Designing a minibinder against a toxin from Asticcacaulis

Target toxin sequence: MAAYKLSVDARNRLAEIYEYTLLNFGERQADAYYLALHETFERLAHSPLMGRTFRAYRRHDHGQYAIFYTPADGEIVIAQIFHHSENIDARLR

Starting binder sequence: VEEVFRVVVSRLERAGKKPTVASFIETLWEYLDETGEEDESESISVSEPLEIARLARMFLRRLRRLQ

Modelled complex:
Amino acid sequence: MAAYKLSVDARNRLAEIYEYTLLNFGERQADAYYLALHETFERLAHSPLMGRTFRAYRRHDHGQYAIFYTPADGEIVIAQIFHHSENIDARLR
Amino acid sequence: VEEVFRVVVSRLERAGKKPTVASFIETLWEYLDETGEEDESESISVSEPLEIARLARMFLRRLRRLQ
Repeated sequence: MAAYKLSVDARNRLAEIYEYTLLNFGERQADAYYLALHETFERLAHSPLMGRTFRAYRRHDHGQYAIFYTPADGEIVIAQIFHHSENIDARLR
Repeated sequence: VEEVFRVVVSRLERAGKKPTVASFIETLWEYLDETGEEDESESISVSEPLEIARLARMFLRRLRRLQ
């Protein structure tokens, strides 16, 4: 089974997304969205070439978030997650 | 669980972080990285994505009751 890892930046971003969703939409929606993001990470790990290339990363959009990851043999690393409203060019290394 | 709660609260305080669901999640991840290399001998298992989020919410509620 393909695996994924979350960078520190990605984990912190997920925590912020969860809190935002919790405060604005409630526990049910926050839990559901959090799970859906992790399921998407699993799909990317299974098919690492699914995302389009962007600099040194691949990019996959999930709802209003852009997921940036680096493909590797047997696993991927989720490097960052940005909301579409953010200036991704300025914030992504 | 009770010992993890005290450790995580102490870490938040030392880092000067406001106790929120997000900061508890972040601090729990850091704690588990340091204490576990995915060894089942750990007192807390985090194989499910929601486990950390649920612990963070529980810890924040517990902290608020103590204040």

All structures and binding outcomes described here were predicted by computation, and none was measured.

1. S43P+L60H was predicted to be tolerated, leaving the starting design as the current lead. Binder loop position 43 stayed off the target, while His60 in helix 3, unlike the leucine, reached target Leu22. Binder Arg61 gained a salt bridge to target Glu27, but hydrogen bonds to target Tyr18 and Glu19 disappeared, so gains and losses may have cancelled.

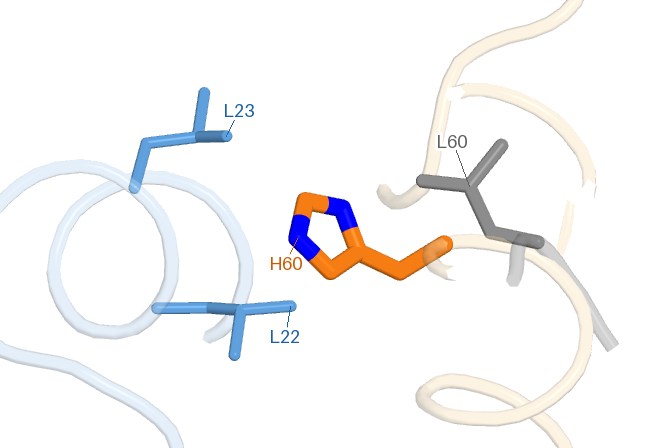
L60H near target Leu22 and Leu23, with the old binder overlaid on the new pose, the old side chain gray, the new one orange and target residues blue. Here and below, any dashes link polar atoms that lie close in one sampled model; the description keeps to bonds found in a majority of the models.

2. E26D+P49Q+R57E was predicted to be severely damaging, and no reliable complex emerged. In the current lead, binder Glu26 touched target Asn12, and Pro49 rested against target Tyr34, Leu35 and His38. Binder Arg57 formed salt bridges with target Glu27 and Asp31. Reversing its charge plausibly caused repulsion, although the other substitutions may have contributed.

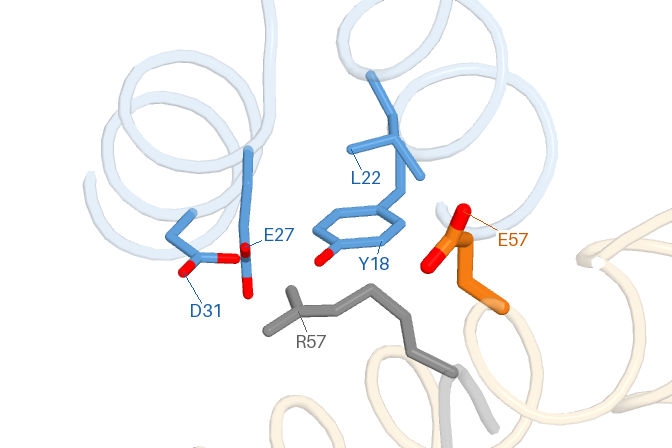
R57E with target Tyr18, Leu22, Glu27 and Asp31.

3. T20Y+E26S was expected to reduce affinity. The binder's loop residue Thr20 had hydrogen-bonded to target Glu19, which the bulkier tyrosine only grazed. Ser26 in binder helix 2 hydrogen-bonded to target Asn12 and removed a negative charge near target Glu16, but this apparently did not compensate.

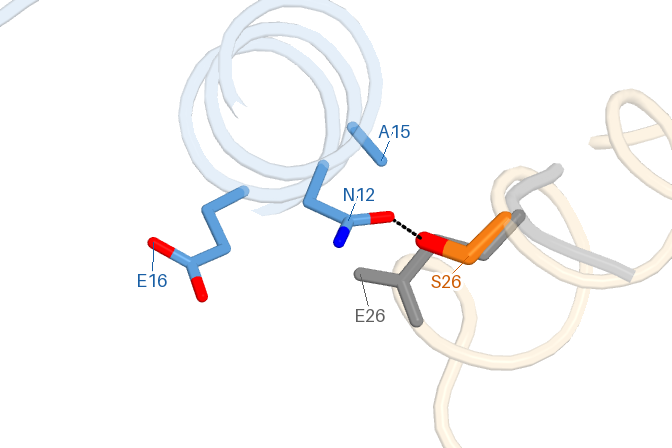
E26S with target Asn12, Ala15 and Glu16.

4. E26Q+F59Y+L60H was predicted to be harmless but was not kept. Binder Gln26 retained the contact with target Asn12 without the charge, position 59 stayed off the interface, and His60 met target Leu22. Binder Arg57 lost its hold on target Tyr18 and Leu22, perhaps offsetting any benefit.

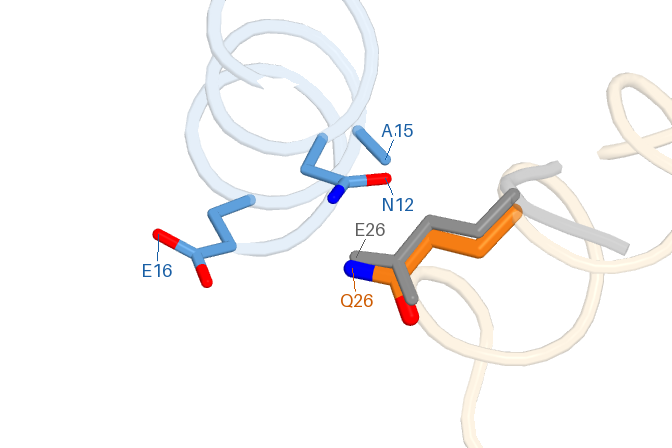
E26Q beside target Asn12, Ala15 and Glu16.

5. T20Q+V21W+D33E was expected to reduce affinity sharply and gave no dependable binding arrangement. Binder Thr20 and the Val21 backbone had hydrogen-bonded to target Glu19, while binder Asp33 had paired with target Arg11. Tryptophan may be too large for the valine's place against target Tyr18 and Leu22, but it was not tested alone.

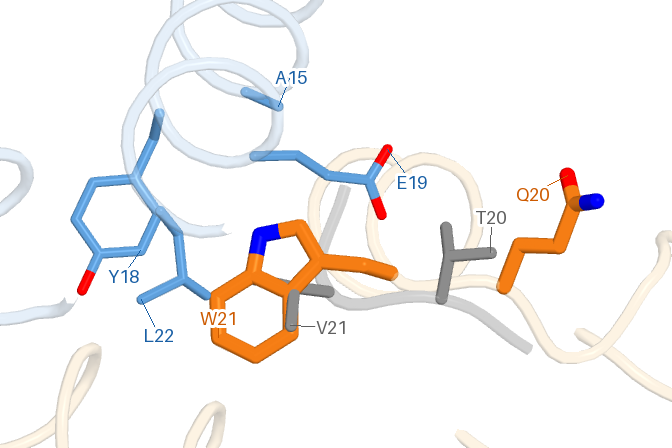
V21W and T20Q overlaid on the earlier design's pose, with target Ala15, Tyr18, Glu19 and Leu22.

6. E26V+P49V+L50Q was predicted to be tolerated, and the current lead stood. Binder Val26 still touched target Asn12, and Val49 covered the same target residues as proline, suggesting that another compact nonpolar side chain can serve there. Binder Gln50 kept the leucine's contact with target Leu35 but not with Asp31.

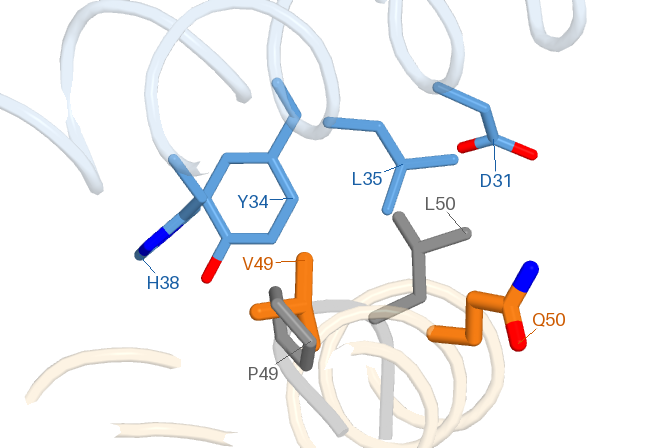
P49V and L50Q with target Asp31, Tyr34, Leu35 and His38.

7. E26M+A53V was expected to enhance affinity and became the current lead. Binder Met26 removed the like charge near target Glu16 and lay across target Arg11, Asn12 and Ala15. In binder helix 3, Val53 kept the alanine's contact with target Tyr18 and added Tyr34, which binder Pro49 released. Earlier mutants with an uncharged position 26 had brought no gain, so fuller nonpolar packing at one or both sites seemed the likelier explanation.

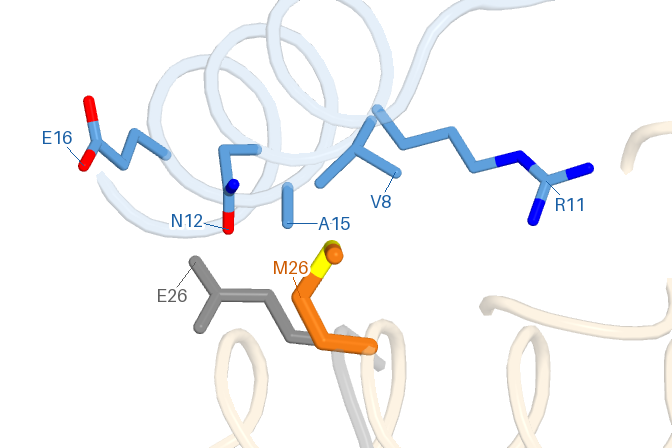
E26M with target Val8, Arg11, Asn12, Ala15 and Glu16.

8. V21I+M26I left predicted affinity about unchanged and was not adopted. Binder Ile21 preserved the valine's contacts and added packing against target Glu19. Binder Ile26 held target Asn12 and Ala15 but lost Arg11. Both sites appeared to accept a similar hydrophobic side chain.

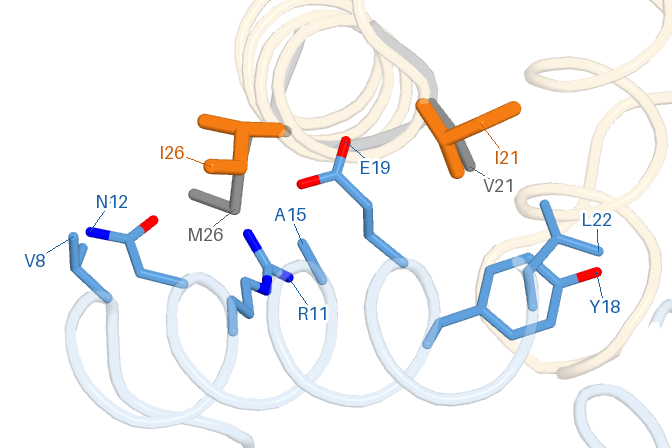
V21I and M26I with target Arg11, Asn12, Ala15, Tyr18, Glu19 and Leu22.

9. E38T+E40V+S41D was predicted to be advantageous and was carried forward into the current lead. None of these binder loop positions touched the target steadily, before or after, and binder Met26 merely shifted from target Arg11 to Glu16. The contacts did not explain the gain. An altered loop shape, or less negative charge on a binder facing an acidic site, could have contributed.

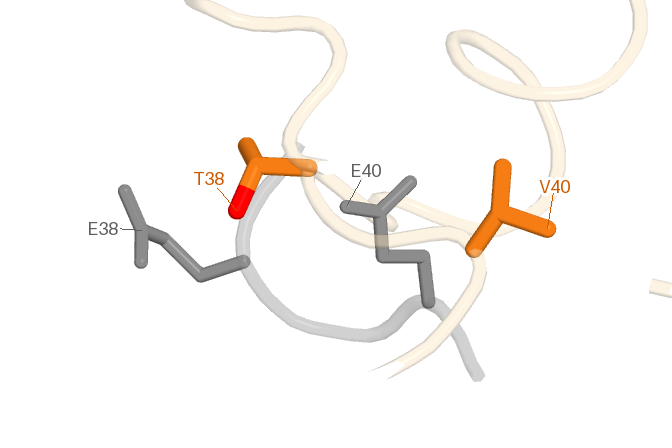
E40V and E38T, with the old binder overlaid on the new pose and no target residue close enough to draw.

10. S43P+L60H, now made in the updated lead, was predicted to be harmful. Neither binder position contacted the target steadily, and binder Arg54 even gained a salt bridge to target Asp31, so the contacts offered no clear cause. The same pair had been tolerated in mutant 1, showing that an outcome can depend on the surrounding sequence.

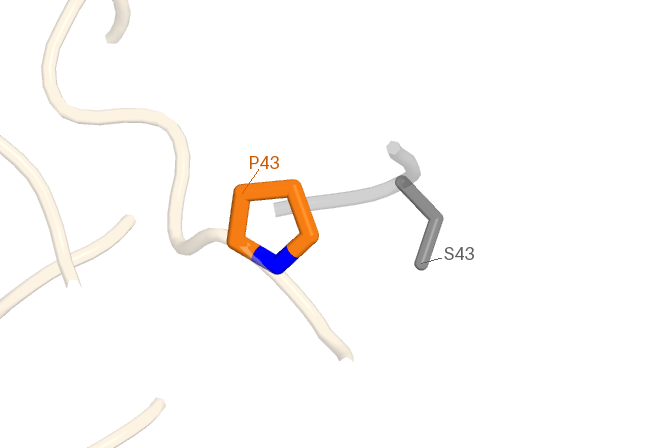
S43P, with the old binder overlaid on the new pose and no target residue within drawing range.

11. V7A+L60H was expected to reduce affinity greatly. Position 7 in binder helix 1 remained off the interface, while His60 gained contacts with target Leu22 and Glu27. Binder Val53 traded target Tyr18 for Asp31, and binder Pro49 and Leu50 lost target Leu35 and Asp31, respectively. Helix 3 may have shifted to engage the histidine at the expense of better packing.

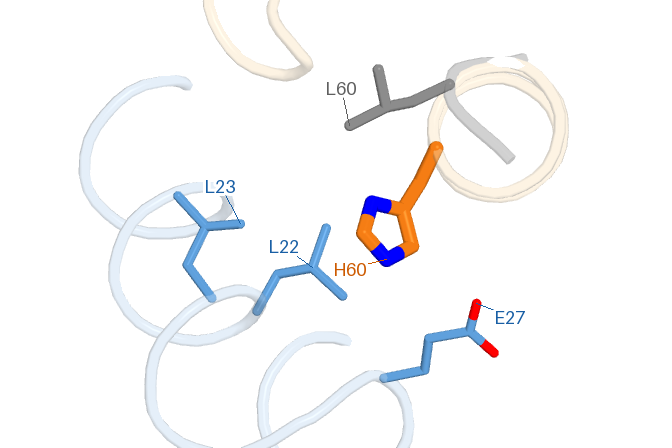
L60H with target Leu22, Leu23 and Glu27, the old binder overlaid on the new pose.

12. V7A+S43P+L60H was predicted to be damaging. None of these binder positions had a steady target contact before or after, leaving the loss unexplained. The outcome resembled that of mutant 10, which suggested that V7A added little harm in this combination.

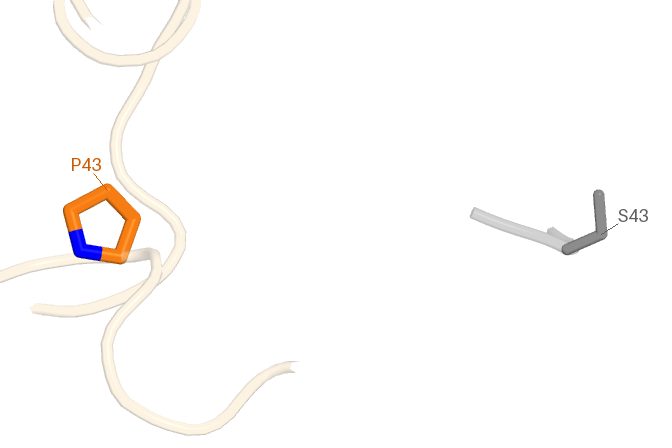
S43P, with the old binder superimposed on the new pose and no target residue near enough to show.

13. I44V+E51L was expected to reduce affinity. Neither binder position, 44 in the loop or 51 in helix 3, held a steady target contact. Binder Trp29 gained target Leu14, among other shifts, but binder Pro49 and Leu50 again lost target Leu35 and Asp31. Any effect was probably indirect.

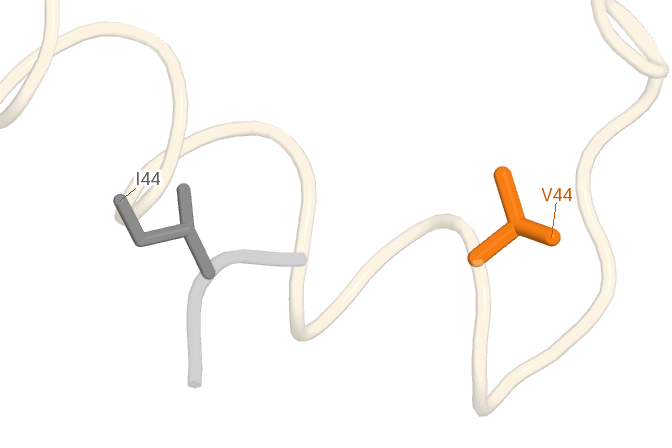
I44V, with the old binder overlaid on the new pose and no target residue close enough to draw.

14. V4M+S43P+I44V was predicted to be harmful. Binder positions 4, in helix 1, and 43 stayed off the target, and Val44 only brushed target Tyr4. So small a change in contacts did not account for the result.

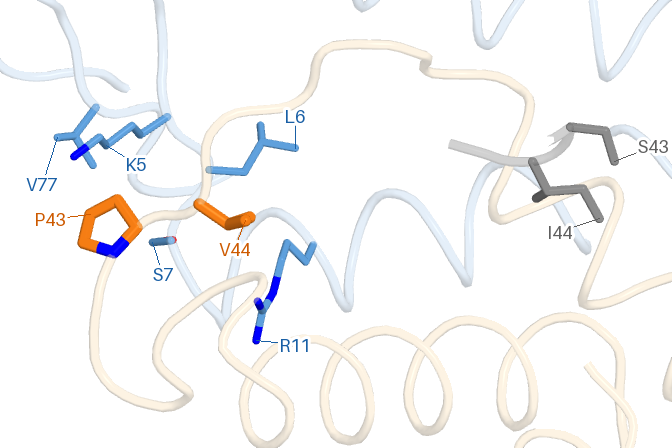
S43P and I44V with target Lys5, Leu6, Ser7, Arg11 and Val77, the old binder overlaid on the new pose.

15. V40E+I44S+V53A was predicted to be highly damaging. Binder positions 40 and 44 still made no steady target contact. Returning binder position 53 to alanine removed its contact with target Tyr34, and binder Ala22 lost its backbone hydrogen bond to target Glu19. This fitted a useful role for Val53, although the loop substitutions could also have mattered.

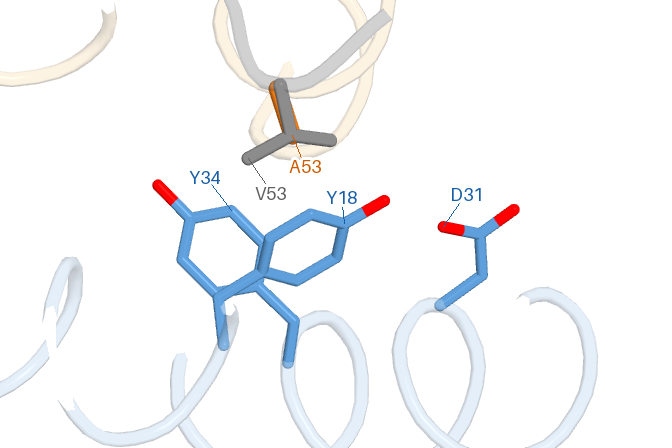
V53A with target Tyr18, Asp31 and Tyr34.

16. S43P+I44V was expected to reduce affinity, much as it had alongside V4M. Neither the old nor the new binder residues contacted the target steadily. Proline restricts the backbone and valine is smaller than isoleucine, so the loop may have settled differently, but the contacts gave no evidence of this.

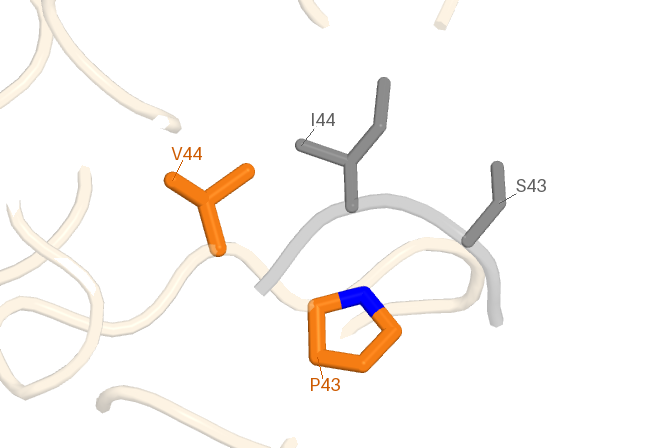
S43P and I44V, with the old binder superimposed on the new pose and no target residue within drawing range.

17. D39S+L60H was predicted to be very harmful. Binder loop position 39 stayed off the target, while His60 reached target Leu22 and Glu27. As in mutant 11, binder Pro49, Leu50 and Val53 lost target Leu35, Asp31 and Tyr18, respectively. The repeated pattern pointed toward the shared L60H, though it was never tested alone.

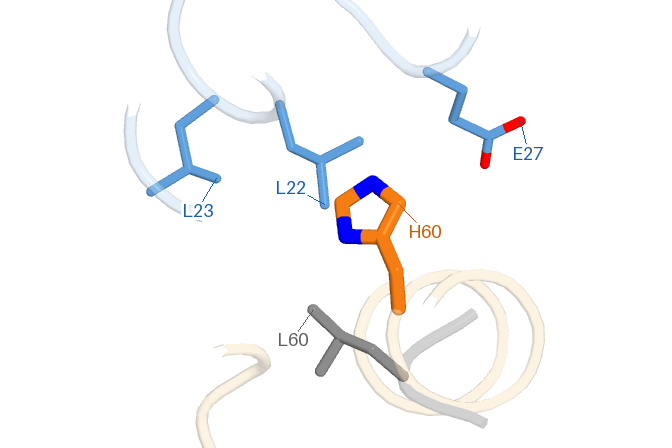
L60H beside target Leu22, Leu23 and Glu27, with the old binder overlaid on the new pose.

The best design was mutant 9, which carried E26M+E38T+E40V+S41D+A53V. Its interface was modelled with confidence, and it was predicted to bind far better than the starting design.

Final binder sequence: VEEVFRVVVSRLERAGKKPTVASFIMTLWEYLDETGETDVDESISVSEPLEIVRLARMFLRRLRRLQ

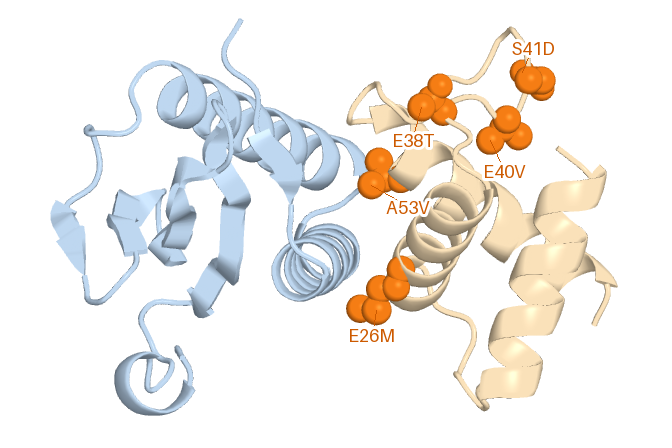
The whole final complex, with the target pale blue, the binder pale orange and side chains that differ from the start as orange spheres.

The predictions favored a nonpolar center bordered by polar anchors. In the center, binder Val21, Ala22, Ile25 and Val53 covered target Ala15, Tyr18, Leu22 and Tyr34, while binder Pro49 and Leu50 packed around target Leu35. The best models had valine or isoleucine at binder position 21, methionine or isoleucine at 26, and valine at 53. At the edges, binder Thr20 and the backbone of positions 21 and 22 hydrogen-bonded to target Glu19. Binder Trp29 and Asp33 engaged target Arg11, and binder Arg57 supplied a positive charge for target Glu27 and Asp31. The less acidic binder loop bearing Thr38, Val40 and Asp41 was also preferred, despite making no steady target contact at those positions.

The predictions disfavored combinations that put a large aromatic residue at binder position 20 or 21, or an acid at 57. In the improved binder, they also disfavored those containing Pro43, a smaller residue at 44, or His60. Because substitutions always came in groups, these preferences were firmer for the combinations than for any single residue.